A phenylalanine, the second of an adjacent pair, sat midway along the strand running through this site. The target was an endonuclease from Bacteroidota, possibly one domain of it, and the binder was a nanobody. Every structure and outcome here came from computation rather than measurement.

Target sequence: MPVVFVYALKNDLNSEVYVGMTSELDRRLQEHNKGKNRYTKAFRPWKIFFSESHPDFISARVREKYLKTASGKNWLKKQPGFLS

Starting nanobody: QVQLQESGGGLVQAGGSLRLSCTTSGFTSSILALSWFRQAPGEEREFVGAIIRIGGSTYYADSVKGRFTISRDNAKNTFYLQMNSLKTEDTAVYYCAAQVKRGVISISESEYDYWGQGTQVTVSS

Here is the predicted structure of the unmutated complex.
């Protein structure tokens, strides 16, 4: 049963949040930290502090789009996992 | 269904250490985050700490920060709470809880989908 994850990354160097979606969280995190994504190549290493499962690509895309907005990122930055 | 079982509780002297285990079973790959809560007699259940399964981000309540550590052993489907420098105020029933829909560290009980039965920790002076 492939699920799609919407996830958020943080780093220890600044307050930047990266939001993405994937069916393979562990592999995608490794790819980010190997420098394979131009948006997360800087400020490595990155850590997942939020993930959310979705039954299909469409519902995940809607959620990802919201979380990429200023309002969505502000909500993410209020989570205890971001502040750790 | 995810099932959680705590173990490792007991009587320990103040200043001592104890490691609690939370063994998970059922659809354990669906677990996105796991927390520890505790409840002293006559008090409400309070957040102790949590871990996100992938990537391992953790967060701890201020009262236990620096003394307690959460870790995991995926081969055994087990999460641990290592408790060091125990104080009498750490006496409580300790619960593990899991999120399967969302992997966000939350101090709110309502965000956790599955709960264990609890294990007693008693710290004597």
């Amino acid at each position: 049963m492939p699920v799609v994850f919407v996830y958020a990354l943080k780093n220890d160097l600044n307050s930047e949040v990266y939001v993405g979606m994937t069916s393979e969280l562990d592999r995608r995190l490794q790819e980010h930290n190997k420098g394979k994504n131009r948006y997360t190549k800087a400020f490595r290493p990155w850590k997942i502090f939020f993930s959310e499962s979705h039954p299909d690509f469409i519902s995940a895309r809607v959620r990802e789009k919201y979380l990429k907005t200023a309002s969505g990122k502000n909500w993410l930055k209020k989570q205890p996992g971001f502040l750790s | 269904q995810v099932q959680l079982q705590e173990s490792g509780g007991g009587l320990v002297q103040a200043g001592g250490s104890l490691r609690l285990s939370c063994t998970t079973s059922g659809f354990t790959s669906s677990i996105l985050a796991l927390s520890w809560f505790r409840q002293a007699p006559g008090e409400e259940r309070e957040f102790v700490g949590a871990i996100i399964r992938i990537g391992g981000s953790t967060y701890y309540a201020d009262s236990v920060k620096g003394r307690f550590t959460i870790s995991r052993d995926n081969a055994k489907n087990t999460f641990y709470l290592q408790m060091n420098s125990l104080k009498t105020e750490d006496t409580a029933v300790y619960y593990c809880a899991a999120q399967v829909k969302r992997g966000v560290i939350s101090i709110s009980e309502s965000e956790y989908d599955y709960w264990g039965q609890g294990t007693q920790v008693t710290v004597s002076s």

Numbering runs sequentially along each chain, not by an antibody scheme. Each candidate was built on the best design so far, the incumbent.

## Candidate 1

When it came to V100N with G103Y, predicted binding got far worse. In CDR3, Val100 had grazed target Ser53, while Gly103 shared a backbone hydrogen bond with target Ser51. No reliable pose remained. Tyrosine may have crowded that close approach, although either edit could have been responsible.

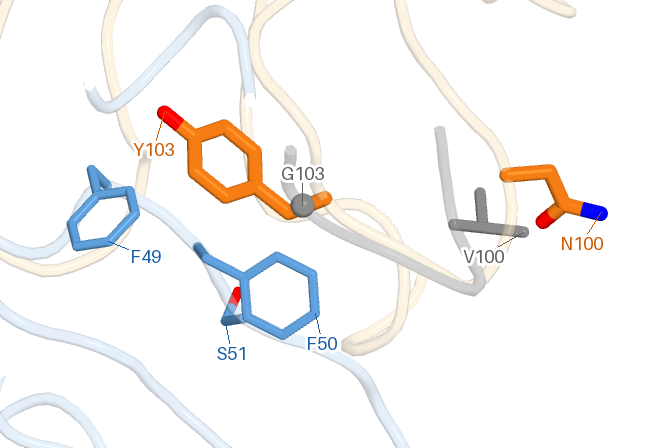
G103Y and V100N by target Phe49, Phe50 and Ser51, with old side chains gray, new ones orange and target residues blue. Here and below, any dashes link polar atoms that lie close in one sampled model; the text follows the consensus of the predictions, so the two can differ.

## Candidate 2

Compared with the incumbent, the binder carrying L34V and Y59Q gained predicted affinity, and both edits were kept. CDR1 position 34 had no consistent target contact either way. In CDR2, Tyr59 had rested against target Pro80 and Ser84, whereas glutamine kept only Ser84. Binder Ile105 also lost target Gly81, so the contacts did not explain the gain.

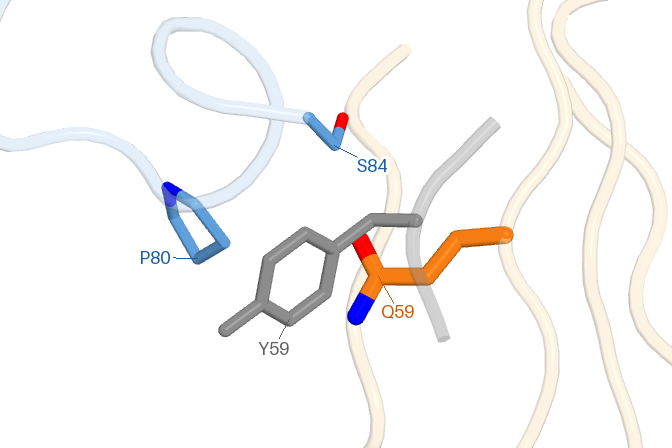
Y59Q beside target Pro80 and Ser84.

## Candidate 3

Following S29K and L32F, the nanobody was predicted to bind far more weakly. In CDR1, Ser29 had made no lasting contact, but Leu32 had leaned on target Phe5. The variant could not be placed with confidence, perhaps because a rigid ring did not fit leucine's space.

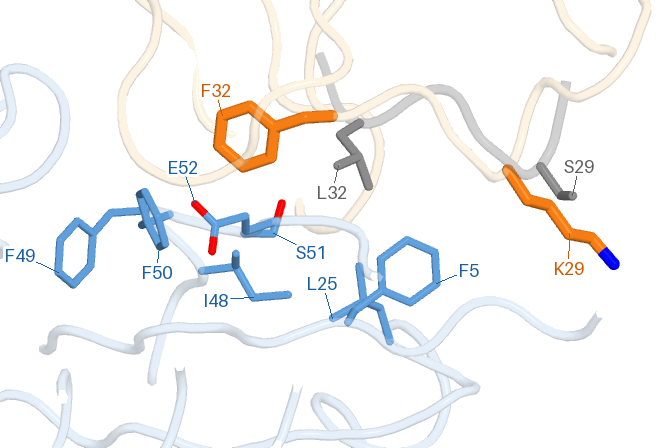
L32F and S29K, overlaid on the earlier pose, with target Phe5, Leu25 and Ile48 through Glu52.

## Candidate 4

Q99G with V104F: a better predicted binder, and the new incumbent. CDR3 position 99 had no stable contact before or after. Val104 had only brushed target Phe49 and Pro80, while Phe104 settled against Phe50 and Gln79, plausibly burying more nonpolar surface. Binder Arg102 and Ile105 also gained packing on target Glu52 and Gly81, respectively. This comparison could not separate the two edits.

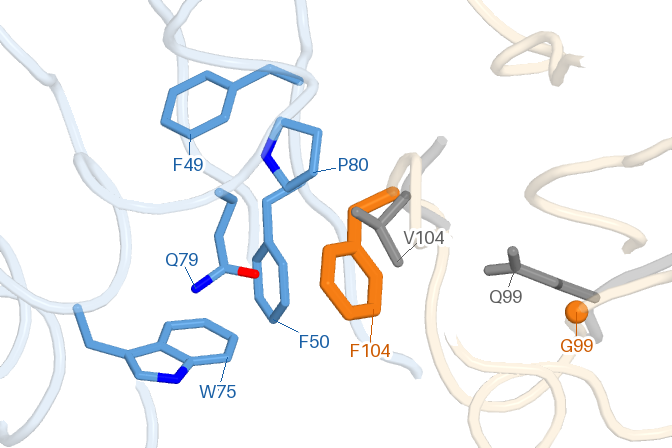
V104F and Q99G with target Phe49, Phe50, Trp75, Gln79 and Pro80.

## Candidate 5

When the binder carried V100S, its computed affinity fell sharply. Both residues hydrogen-bonded to target Ser53 through their backbone, so the contacts offered no explanation. Valine's branched, nonpolar side chain may have helped hold CDR3 in shape.

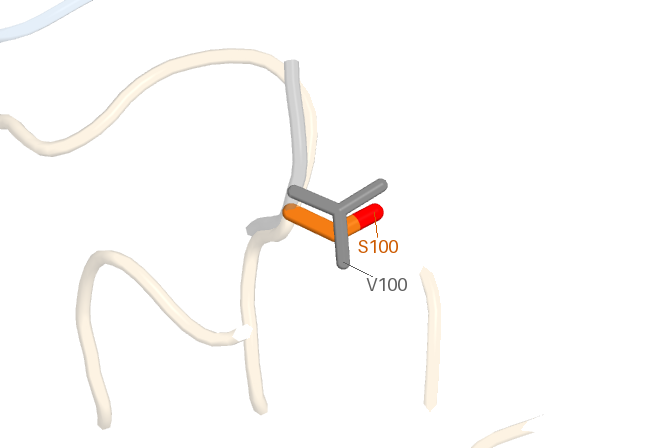
V100S, with no target residue near enough to draw.

## Candidate 6

Carrying Q59Y, the binder was expected to attach more firmly, and it became the incumbent. Gln59 by then touched both target Pro80 and Ser84, as did the restored tyrosine. An aromatic face probably suited the proline ring better than a flexible amide. This also suggested that L34V had driven the gain in candidate 2.

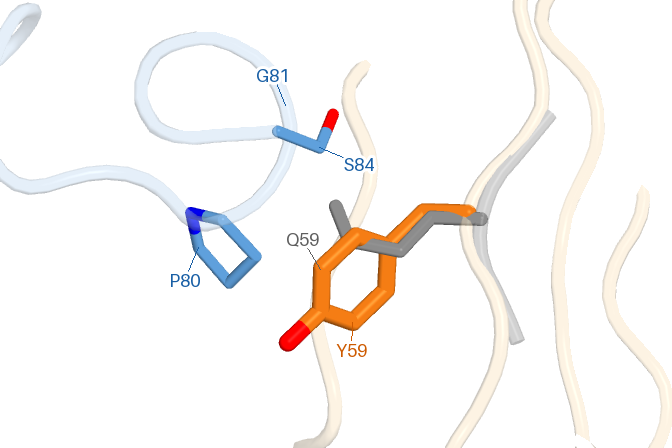
Q59Y beside target Pro80, Gly81 and Ser84.

## Candidate 7

As for L32F alone, modelled binding got far worse. Leucine's contact with target Phe5 gave way to an uncertain pose. Two phenylalanines can stack well, but there was apparently no suitable room here, and the loss did not require S29K.

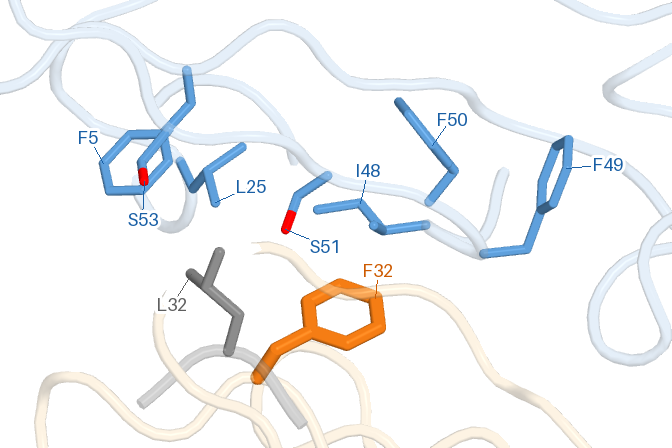
L32F among target Phe5, Leu25, Ile48 through Ser51, and Ser53.

## Candidate 8

Against the incumbent, the F104G binder showed a large loss of predicted affinity. Phe104 had nestled against target Phe50, Trp75 and Gln79, whereas glycine merely skimmed Phe49, Phe50 and Ser51. New contacts from binder Leu32 to target Glu52 and binder Ser57 to target Ile48 did not compensate. The ring seemed to be a hydrophobic anchor.

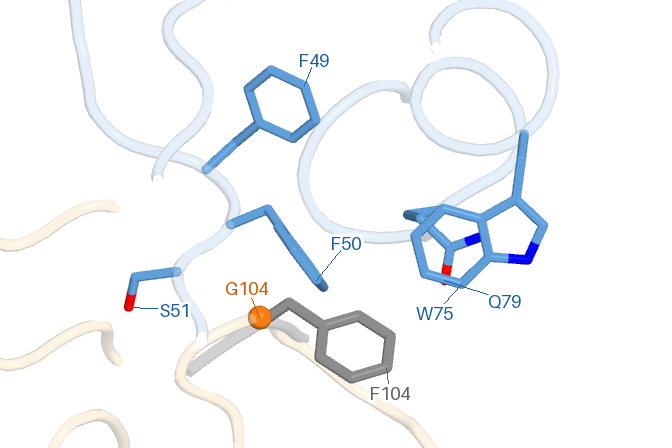
F104G with target Phe49, Phe50, Ser51, Trp75 and Gln79.

## Candidate 9

After G99Q, the nanobody was predicted to bind more weakly. Neither residue held a target contact, but binder Arg102 lost its salt bridge to target Glu52. Glycine may have helped indirectly, letting CDR3 bend so that the arginine reached its partner.

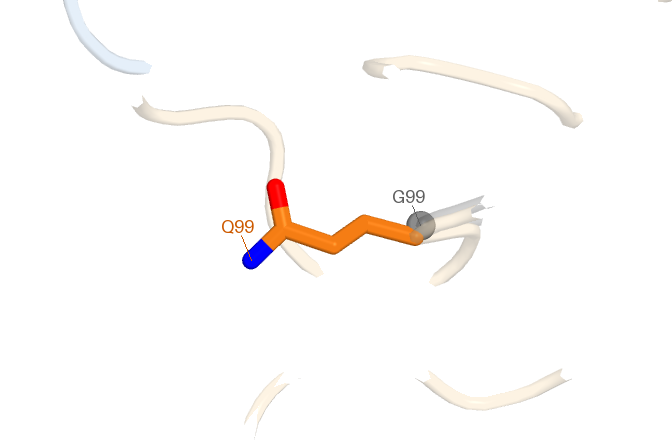
G99Q, with no target residue within drawing distance.

## Candidate 10

K101R with R102L: a far worse binder in the prediction. Arg101 preserved lysine's backbone hydrogen bonds to target Ser53. Leu102 still lay against target Glu52 but could not form arginine's salt bridge, and binder Phe104 lost target Gln79. Losing the charge pair probably outweighed any relief of repulsion from target Arg63, though neither edit was tested alone.

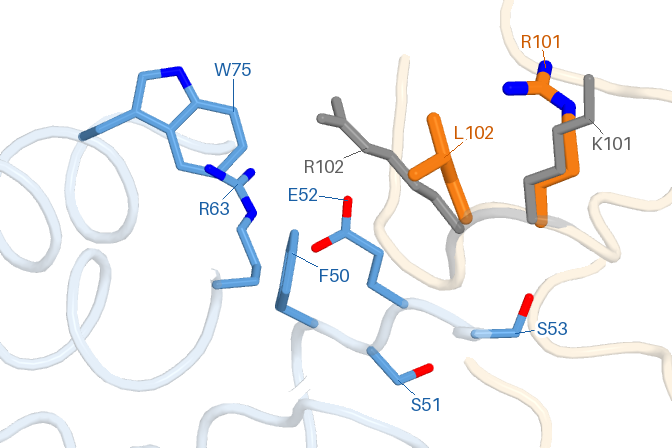
R102L and K101R near target Glu52, Ser53 and Arg63.

## Candidate 11

With L32W and V100T in place, expected affinity fell steeply. Leu32 had touched target Phe5 and Val100 had bonded to target Ser53, but now no convincing pose emerged. Tryptophan's bulk and threonine's polarity were both plausible causes, echoing L32F and V100S.

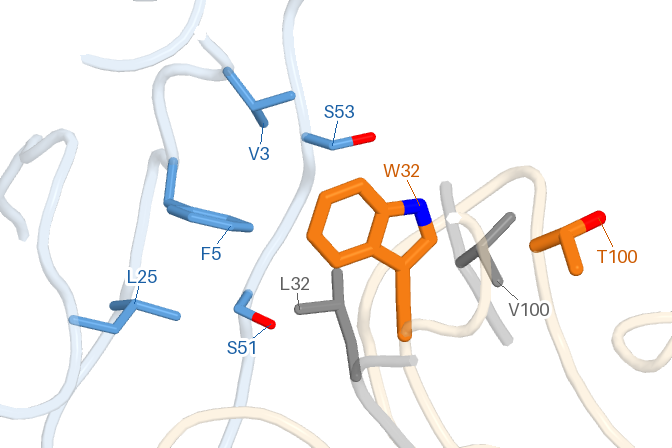
L32W and V100T with target Val3, Phe5, Leu25, Ser51 and Ser53.

## Candidate 12

Bearing G55W and V100L, the binder was modelled as attaching far less firmly. Gly55 in CDR2 had just reached target Leu29, and Val100 had held target Ser53 through its backbone. No dependable pose survived. Tryptophan may have strained a turn, or leucine may have reshaped CDR3.

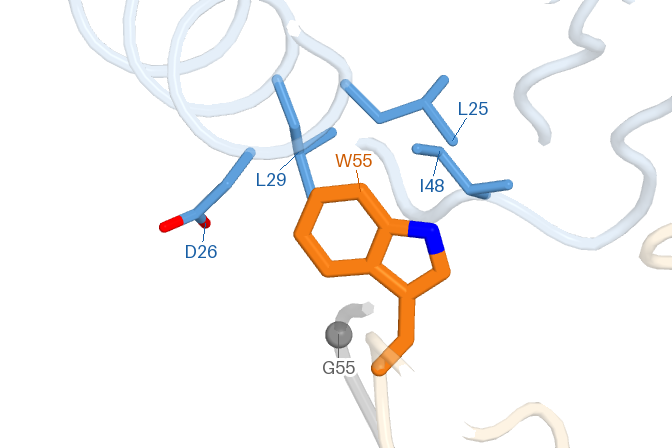
G55W near target Leu25, Asp26, Leu29 and Ile48.

## Candidate 13

When it came to L32H, computed binding got far worse. Histidine kept leucine's contact with target Phe5, added Ser51, Glu52 and Ser53, and hydrogen-bonded to both serines. Binder Ser57 and Thr58 gained hydrogen bonds too. However, binder Val100 lost its bond to target Ser53, and Phe104 lost target Gln79. Burying a polar ring and disturbing CDR3 probably cost more than the extra contacts returned.

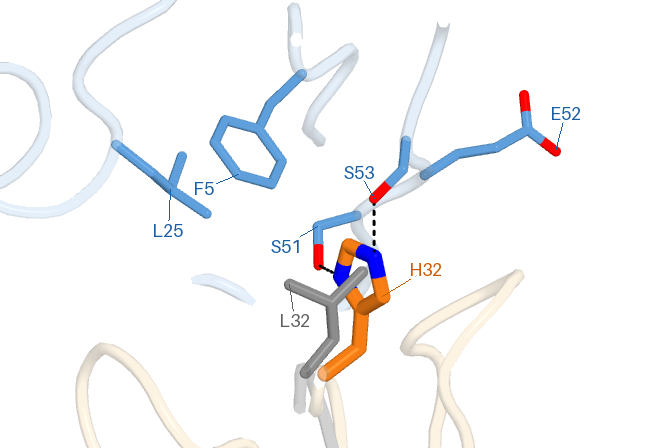
L32H among target Phe5, Leu25, Ser51, Glu52 and Ser53.

## Candidate 14

Relative to the incumbent, the binder with V100H and K101R showed a large drop in predicted affinity. Both positions had made backbone hydrogen bonds to target Ser53, and the variant had no trustworthy pose. Histidine was the likelier cause, since Arg101 had kept its bonds in candidate 10, but that remained an inference.

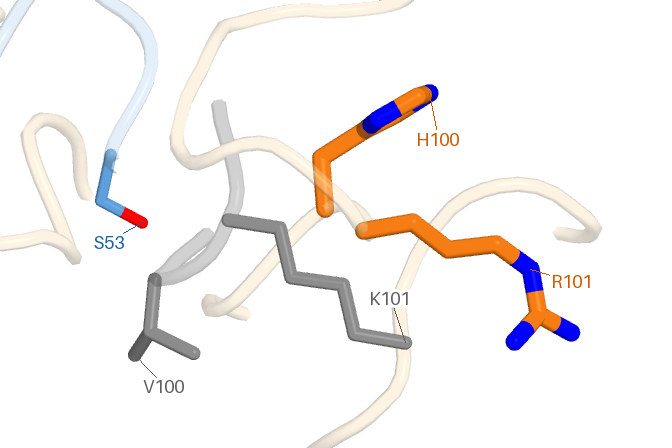
K101R and V100H, overlaid on the earlier pose, beside target Ser53.

## Candidate 15

Following I52L and F104L, the nanobody was expected to bind more weakly. In CDR2, Ile52 had grazed target Ile48 and Phe49, and leucine sat more fully against Phe49. Binder Arg102 also picked up target Phe50. Leu104 retained target Phe50 and Gln79 but missed Trp75, a lost aromatic contact that may have explained the pair's decline.

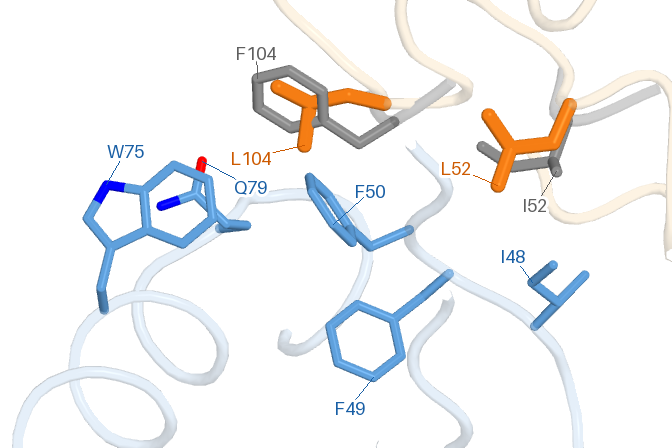
F104L and I52L with target Ile48, Phe49, Phe50, Trp75 and Gln79.

## Candidate 16

I54F with K101G: a much worse predicted binder. In CDR2, Phe54 kept target Leu25 and Asp26 but traded Ile48 for Phe5. Gly101 retained backbone pairing with target Ser53 but lost the additional hydrogen bond there, as binder Val100 lost its own. A poorer CDR2 fit or a floppier CDR3 could have been responsible.

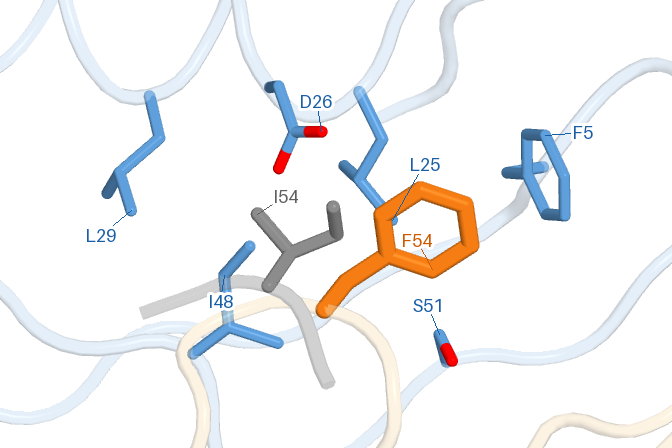
I54F near target Phe5, Leu25, Asp26 and Ile48.

## What the target wanted

The best design was candidate 6, which differed from the start by L34V, Q99G and V104F and was predicted to bind far better.

Final sequence: QVQLQESGGGLVQAGGSLRLSCTTSGFTSSILAVSWFRQAPGEEREFVGAIIRIGGSTYYADSVKGRFTISRDNAKNTFYLQMNSLKTEDTAVYYCAAGVKRGFISISESEYDYWGQGTQVTVSS

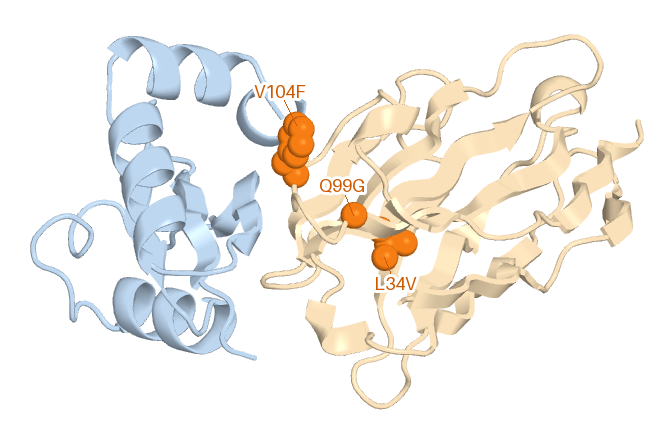
The final complex, with the target pale blue, the binder pale orange and side chains differing from the start as orange spheres.

The predictions favored a CDR3 lying along the target's strand, with the backbones of Val100, Lys101 and Gly103 bonded to target Ser53 and Ser51. They also favored a positive Arg102 opposite target Glu52 and an aromatic Phe104 against target Phe50, Trp75 and Gln79, with nonpolar Ile105 on Gly81.

Around that core, the preferred binder placed aliphatic Leu32 on target Phe5, branched Ile54 on target Leu25, Asp26 and Ile48, and aromatic Tyr59 on target Pro80 and Ser84. Binder Gly99, and probably Val34, helped without steady contact.

The predictions argued against rings at binder position 32, replacing Val100, shrinking Phe104 and, less certainly, removing the charge at 102 or adding bulk at Gly55 or Gly103.